The target is the nitrile hydratase alpha/thiocyanate hydrolase gamma domain-containing protein from Arenimonas.

Target sequence: MANNLSEKTVDALLDKLSSDDDFRARFQQNPREATRSLGTGDPAVDSLPETPMPALADKKALAGSRAKVKDALVTSAYPFQPIHLDMPER

Starting nanobody, numbered sequentially rather than by an antibody scheme: QVQLVESGGGLVQAGGSLRLSCAASGSIDIILAMGWYRQAPGKQRELVAAINILFSTKYADSVKGRFTISRGNAKNTVYLQMNSLSVEDTAVYYCAAYIITLRPGTGEYDGNNYWGQGTQVTVSS

Co-folded model of the target and the binder:
Amino acid sequence: MANNLSEKTVDALLDKLSSDDDFRARFQQNPREATRSLGTGDPAVDSLPETPMPALADKKALAGSRAKVKDALVTSAYPFQPIHLDMPER
Amino acid sequence: QVQLVESGGGLVQAGGSLRLSCAASGSIDIILAMGWYRQAPGKQRELVAAINILFSTKYADSVKGRFTISRGNAKNTVYLQMNSLSVEDTAVYYCAAYIITLRPGTGEYDGNNYWGQGTQVTVSS
């Protein structure tokens, strides 16, 4: 099964990570369990780690860049992923 | 501004191991993803491994079980542990990252791809 979180899950996750300090703390300690607690029923949540993250992105920066973060998380290919990374020759 | 610096490449015997490192520096607000691409002579650049802001990982099928990407304890650093290397792994390995920065003056955030200079990995039989 693909590792892509659904749009519903990503929206719920970003809402909490950009605003809810208690959720952010739980997420940093166990991303899988915290995300599962959102109740979206997304099986891709099982691909998230169960171990503490060394750092979590700033709440304000997440809120301000939400659309870009959501896009990156929803696709299986990250922003640099398209091999259509037709990087111009220099 | 943002710079990616790779290290750890070199010559290694088939069956051996190498660990690549990549550190991002500069004005960085969010690293959405970091990873490694490789390009062998005459081939297109291909994704090897990536890790995102949630620490979720992705690997090329040809390296699964042999390579491991991880975030380092040092801020903005990723590692690629390469085990059981074979001649087919010979390539220039590039660090890449998708990084969010705050645009001066407008208060808007920009997302851009950044690439390292590349480090040669050569596997001898």
């Amino acid at each position: 099964m693909a590792n892509n979180l659904s749009e519903k899950t990503v929206d719920a996750l970003l809402d909490k990570l950009s605003s809810d300090d208690d959720f952010r703390a739980r997420f940093q300690q166990n991303p899988r369990e915290a995300t599962r607690s959102l109740g979206t029923g997304d099986p891709a949540v099982d691909s998230l780690p169960e171990t503490p993250m060394p750092a979590l992105a700033d709440k304000k920066a997440l809120a301000g860049s939400r659309a870009k973060v959501k896009d990156a998380l929803v696709t299986s290919a990250y922003p640099f992923q398209p091999i259509h990374l037709d990087m111009p020759e220099r | 501004q943002v710079q990616l610096v790779e290290s750890g490449g070199g010559l290694v015997q088939a069956g051996g191991s190498l660990r690549l490192s990549c550190a991002a520096s500069g004005s960085i607000d969010i690293i959405l993803a970091m990873g490694w691409y490789r390009q062998a002579p005459g081939k297109q650049r291909e994704l090897v491994a990536a890790i995102n802001i949630l620490f979720s990982t992705k690997y090329a099928d040809s390296v699964k079980g042999r390579f491991t990407i991880s975030r380092g304890n040092a801020k903005n650093t990723v590692y690629l542990q390469m085990n059981s290397l074979s001649v087919e792994d010979t390539a220039v390995y590039y660090c890449a990252a998708y990084i969010i920065t705050l645009r001066p003056g407008t208060g808007e955030y920009d997302g851009n791809n950044y690439w390292g200079q590349g480090t040669q990995v050569t596997v001898s039989s």

Every structure and effect on binding described here is computed, not measured.

## Step 1: position 54

Changing L to Y at position 54, in CDR2, leaves predicted binding level with the parent sequence, the best design so far. The leucine lies against target L13, F27, L48 and L73, and the tyrosine trades F27 for L5. This hydrophobic patch appears to accept either side chain, and the leucine stays.

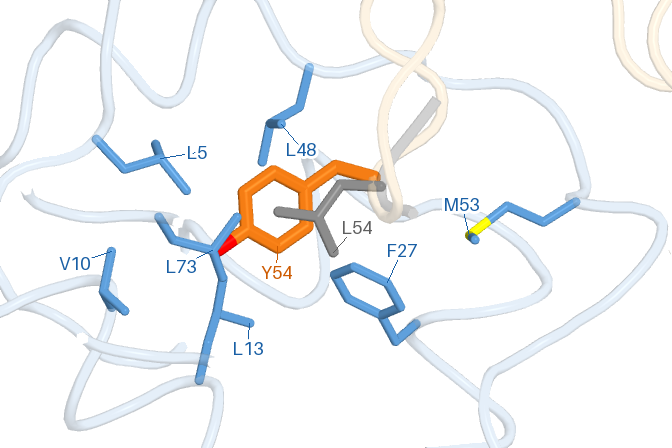
L to Y at position 54, with the old side chain in gray, the new in orange, and target residues including L5, L13, F27, L48 and L73 in blue. Throughout, dashed lines are the polar contacts of just the one model drawn; some don't hold up in repeat predictions, and the text doesn't count them.

## Step 2: positions 52 and 58

The variant with N to Y at position 52 and K to W at position 58 is predicted to bind about as tightly as the parent sequence. In CDR2, N52 only grazes target L73, whereas Y52 meets S76 and I83. The hydrogen bond from position 58 moves from the backbone of target S76 to that of P79. The pose shifts and contacts with target L13, P54 and F80 are lost, perhaps offsetting the gains. Neither edit is kept.

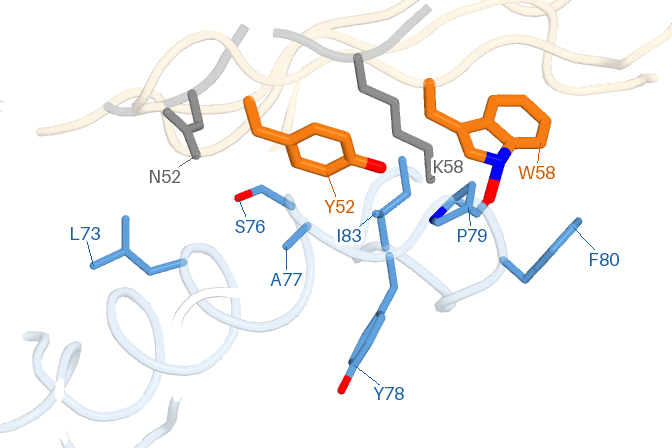
N to Y at position 52 and K to W at position 58, near target L73, S76, P79 and I83.

## Step 3: positions 98 and 100

Y to L at position 98 with I to V at position 100, both in CDR3, is a probable wash in the model. Leucine preserves the tyrosine's contact with target F80, while the shorter valine leaves target K68 and only brushes S65. The smaller pair seems tolerated but is not adopted.

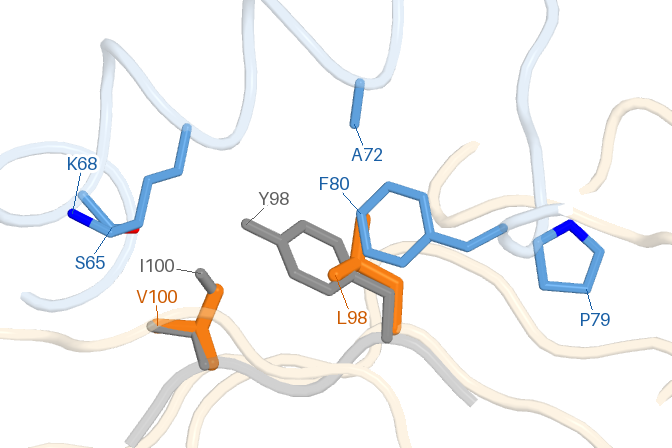
Y to L at position 98 and I to V at position 100, near target S65, K68 and F80.

## Step 4: position 111

When G to D at position 111 is modeled, the complex is stabilized. This CDR3 glycine hardly reaches target K68, but aspartate rests against the lysine and forms a salt bridge, while binder Y109 loses its backbone hydrogen bond to it. Charge pairing may help, as may replacing a flexible glycine in the loop. The edit enters the parent sequence.

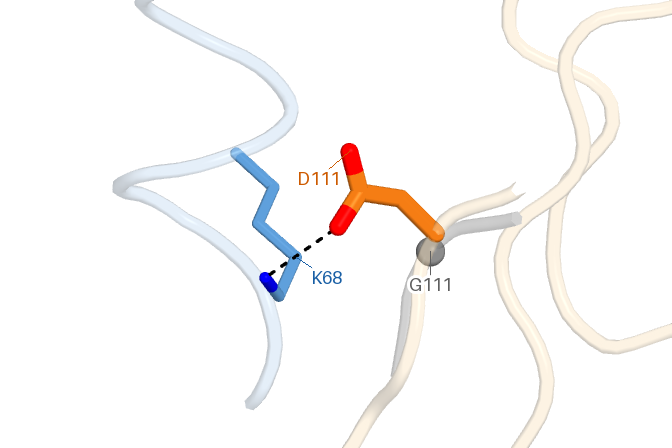
G to D at position 111, beside target K68.

## Step 5: position 98

With Y to L at position 98 alone, the complex is expected to form as readily as before. In the current parent sequence the tyrosine contacts target Y78, and leucine settles on neighboring P79. An aromatic ring seems unnecessary here, but removing it brings no advantage, so the tyrosine remains.

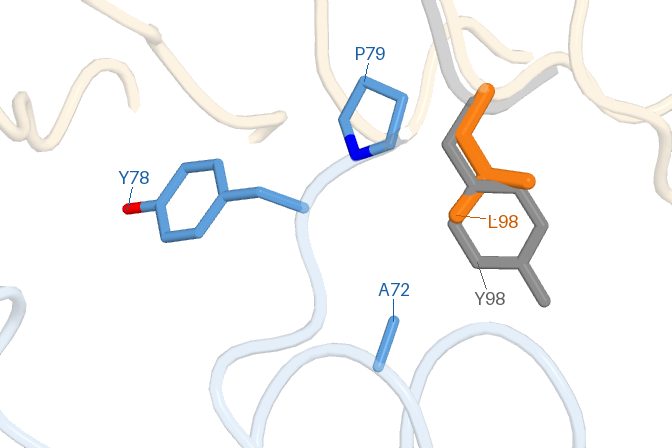
Y to L at position 98, with target A72, Y78 and P79.

## Step 6: positions 51 and 56

The prediction places I to F at position 51 with S to L at position 56 level with the parent sequence. Position 51 goes from a marginal touch on target F80 to no steady contact. Leucine at 56 rests on target S47 and L48, which serine only skims. Despite that closer fit, the pair yields no net gain and is set aside.

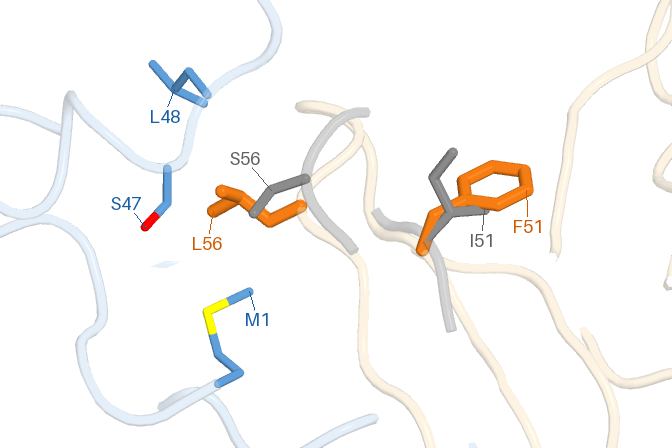
I to F at position 51 and S to L at position 56, with target M1, S47 and L48.

## Step 7: position 113

The variant with N to F at position 113 has about the same predicted affinity as the parent sequence. Asparagine scarcely meets target P79, whereas phenylalanine lies against P79 and L85. The added hydrophobic contact apparently counts for little, and the edit is dropped.

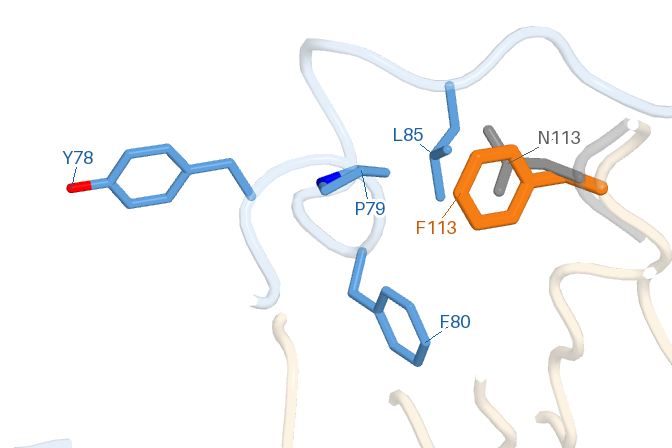
N to F at position 113, with target Y78, P79, F80 and L85.

## Step 8: position 53

I to F at position 53 probably makes no difference to modeled binding. Isoleucine already touches target A57 and L73, and the ring extends to L62 and V69 as well. There seems to be room for a larger hydrophobic residue but no reward for it, so isoleucine is retained.

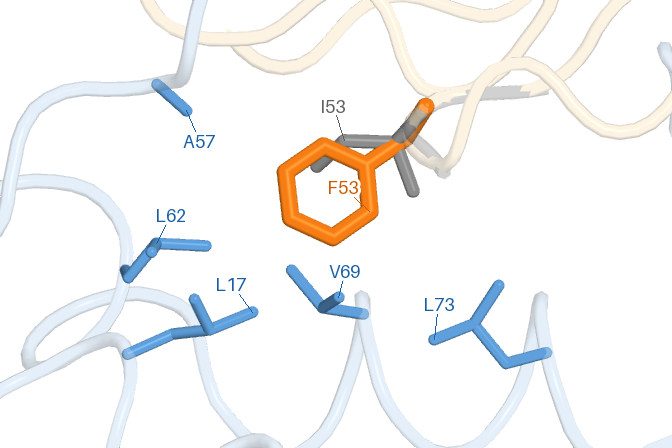
I to F at position 53, with target A57, L62, V69 and L73.

## Step 9: position 111

When D to S at position 111 is modeled, the stability of the complex is essentially unaffected. The salt bridge to target K68 disappears, while binder L47 and K58 gain contact with target Y78, and binder A96 with target F80. These may compensate, or the benefit in step 4 may owe more to replacing glycine than to charge. Aspartate stays.

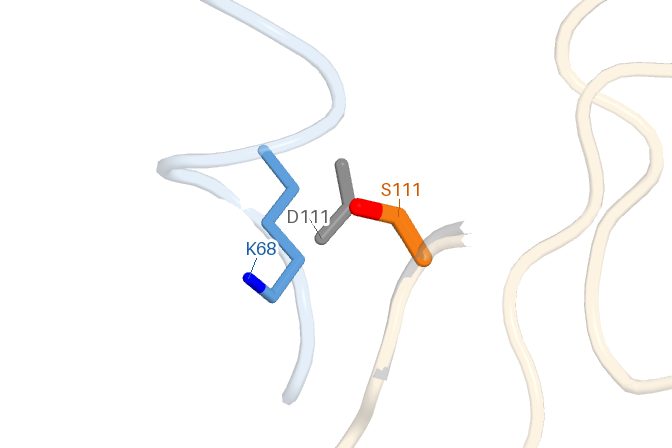
D to S at position 111, beside target K68.

## Step 10: position 30

If the binder takes I to Y at position 30, in CDR1, the complex is predicted to form far less readily. Isoleucine sits on target A61 and L62. Tyrosine gives up L62, reaches S65 and V69, and hydrogen bonds to S65 and the A61 backbone. The added contacts do not explain so large a loss, though a bulky ring with a polar tip may fit poorly against this helix. The edit is rejected.

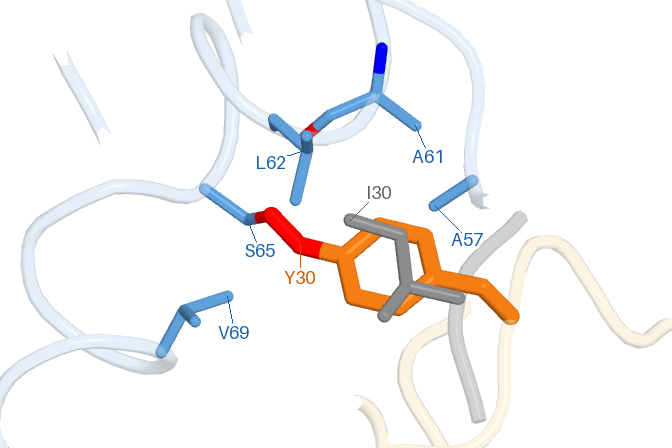
I to Y at position 30, with target A61, L62, S65 and V69.

## Step 11: position 109

Computation ranks Y to N at position 109 alongside the parent sequence. The tyrosine covers target G64 and S65, while asparagine contacts K68 instead, and some CDR2 contacts rearrange. The ring appears dispensable, although the edit is not carried forward.

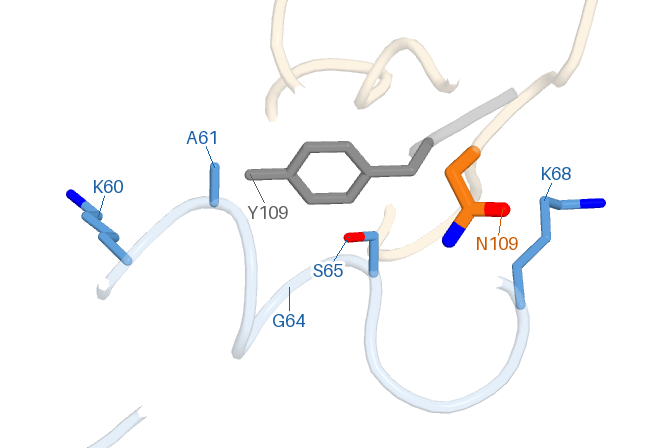
Y to N at position 109, with target G64, S65 and K68.

## Step 12: position 109

The variant with Y to D at position 109 is expected to hold the target about as tightly as the parent sequence does. Aspartate loses the ring's contact with target G64 but makes a hydrogen bond to S65 and a salt bridge to K68. Since binder D111 already pairs with that lysine, another acid may add little. Tyrosine is kept.

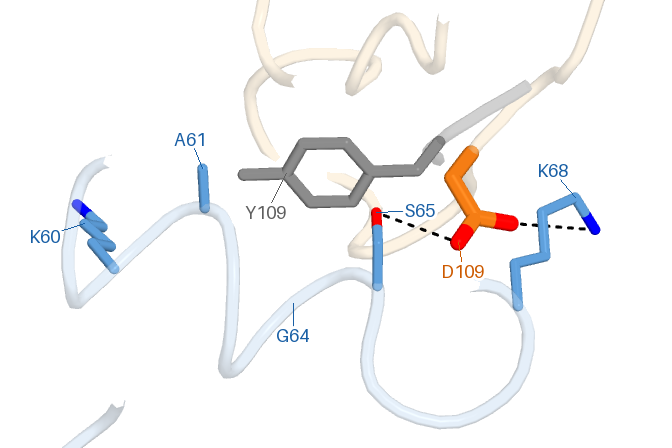
Y to D at position 109, with target G64, S65 and K68.

## Step 13: position 55

F to G at position 55, in CDR2, is a probable improvement in predicted binding. Phenylalanine presses on target M53 and P54, whereas glycine makes only glancing contact with P49 and M53. Lost contact does not itself explain a gain. Glycine may relieve crowding against this target loop or let CDR2 turn more easily. The edit joins the parent sequence.

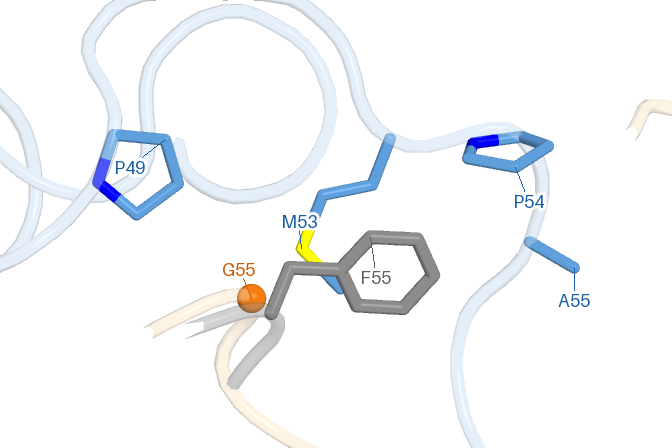
F to G at position 55, with target P49, M53 and P54.

## Step 14: position 110

Modeling D to G at position 110 leaves the complex about as stable as before. Both residues lie at the very edge of contact with target K68, which suggests that this acid contributes little despite the nearby positive charge. The parent sequence is unchanged.

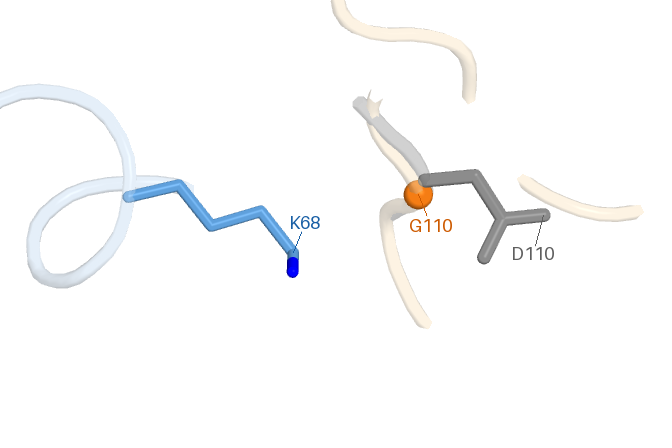
D to G at position 110, near target K68.

## Step 15: position 113

With N to L at position 113, the complex is predicted to form as readily as that of the parent sequence. The asparagine now contacts target F80, but leucine finds no lasting partner, while binder L47 picks up contact with that ring. As in step 7, a hydrophobic residue here offers no evident benefit and is not retained.

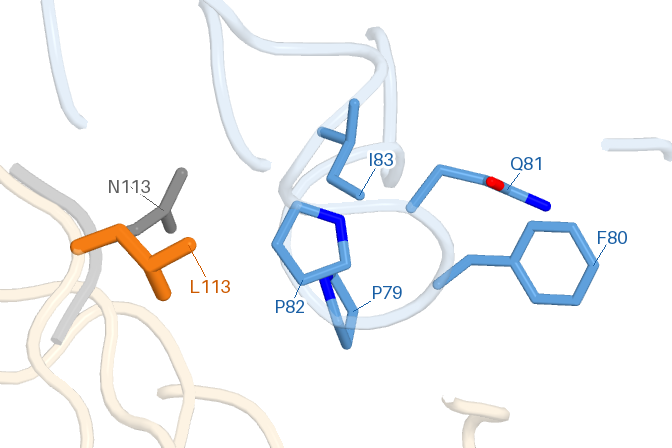
N to L at position 113, with the target segment from P79 to I83.

## Step 16: positions 56 and 97

The prediction puts S to M at position 56 with A to G at position 97 above the parent sequence. Where serine skims target S47, L48 and P49, the long, flexible methionine lies against M1, L5, S47 and L48. Position 97 hardly touches target F80 before or after. The contacts point toward methionine, but neither edit is tested alone, so the credit belongs to the pair. Both are carried forward.

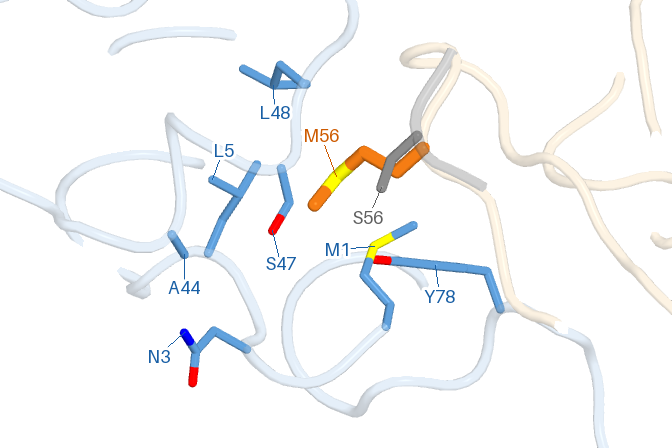
S to M at position 56, with target M1, L5, S47 and L48.

## Step 17: position 55

The variant with G to I at position 55 is predicted to bind less tightly than the parent sequence. Isoleucine makes fuller contact with target P49 and M53, but binder M56 loses target S47, and binder Y37 loses its hydrogen bond to the backbone of target F80. Together with step 13, this suggests that bulk here costs more than its contacts return. Glycine stays.

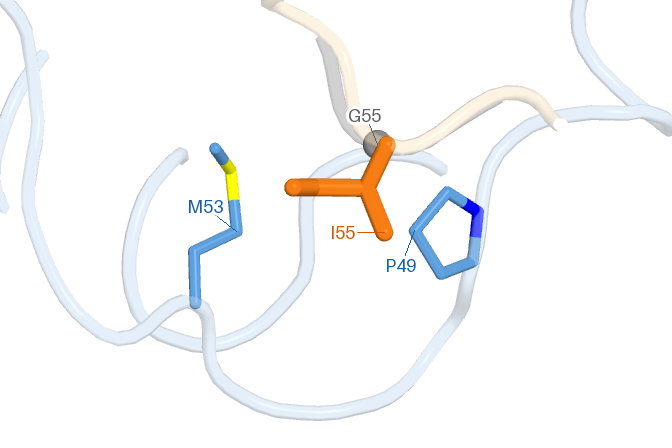
G to I at position 55, with target P49 and M53.

## Step 18: positions 35 and 50

G to S at position 35 with A to S at position 50 is computed to be a likely wash. Position 35 exchanges a faint contact with target F80 for one with P79, and position 50, previously without a steady partner, just reaches Y78. Binder Y37 gains a hydrogen bond to the target P79 backbone, while binder A33 and A96 lose target F80. These changes may cancel, and neither edit is adopted.

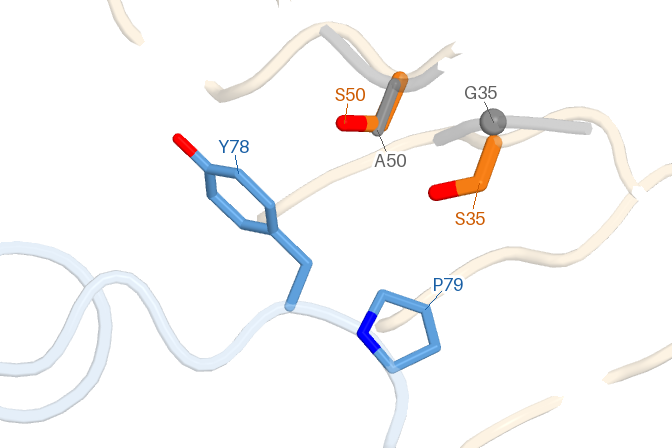
G to S at position 35 and A to S at position 50, with target Y78 and P79.

## Step 19: position 30

When I to V at position 30 is modeled, the complex is about as stable as before. Valine touches target A57 and A61 in place of A61 and L62. Unlike tyrosine, it preserves the compact, branched, nonpolar character that this site seems to prefer. Isoleucine remains.

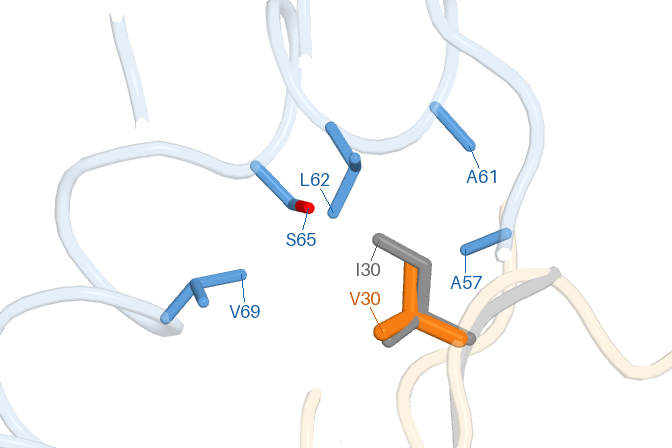
I to V at position 30, with target A57, A61 and L62.

## What the predictions favor

The best design of the series is the variant from step 16, whose predicted binding is far better than that of the start. It carries F to G at position 55, S to M at position 56, A to G at position 97 and G to D at position 111.

Final sequence: QVQLVESGGGLVQAGGSLRLSCAASGSIDIILAMGWYRQAPGKQRELVAAINILGMTKYADSVKGRFTISRGNAKNTVYLQMNSLSVEDTAVYYCAGYIITLRPGTGEYDDNNYWGQGTQVTVSS

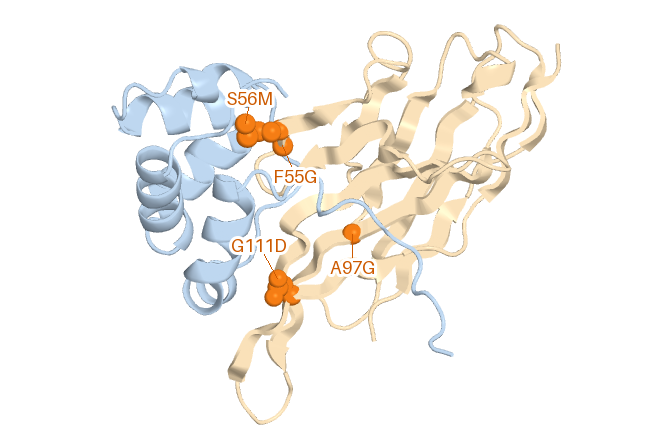
The whole final complex, with the target in pale blue, the binder in pale orange and the side chains that differ from the start as orange spheres.

The confidently predicted interface is largely hydrophobic. Binder A33, Y37, A96, Y98 and W115 gather around target F80, with Y37 also hydrogen bonding to its backbone, and leucine serves about as well as tyrosine at 98. In CDR2, I53 meets target L73, and L54 meets target F27, L48 and L73. Aliphatic side chains suffice at both. The predictions favor glycine at 55 and, in combination with glycine at 97, a methionine at 56 that reaches the target's N-terminal residues.

Along the target's helical surface from A61 to A72, binder I30, L32, I100 and Y109 supply the packing. Position 30 does best with a compact hydrophobic residue, isoleucine or valine, while 109 tolerates smaller polar ones. At 111, aspartate facing target K68 is favored over glycine, although serine does about as well.

The predictions argue most strongly against tyrosine at 30, and also against bulky residues at 55. Hydrophobic residues at 113 and a further acid aimed at target K68 bring no computed benefit. They favor side chains sized to each site over those that simply add contacts.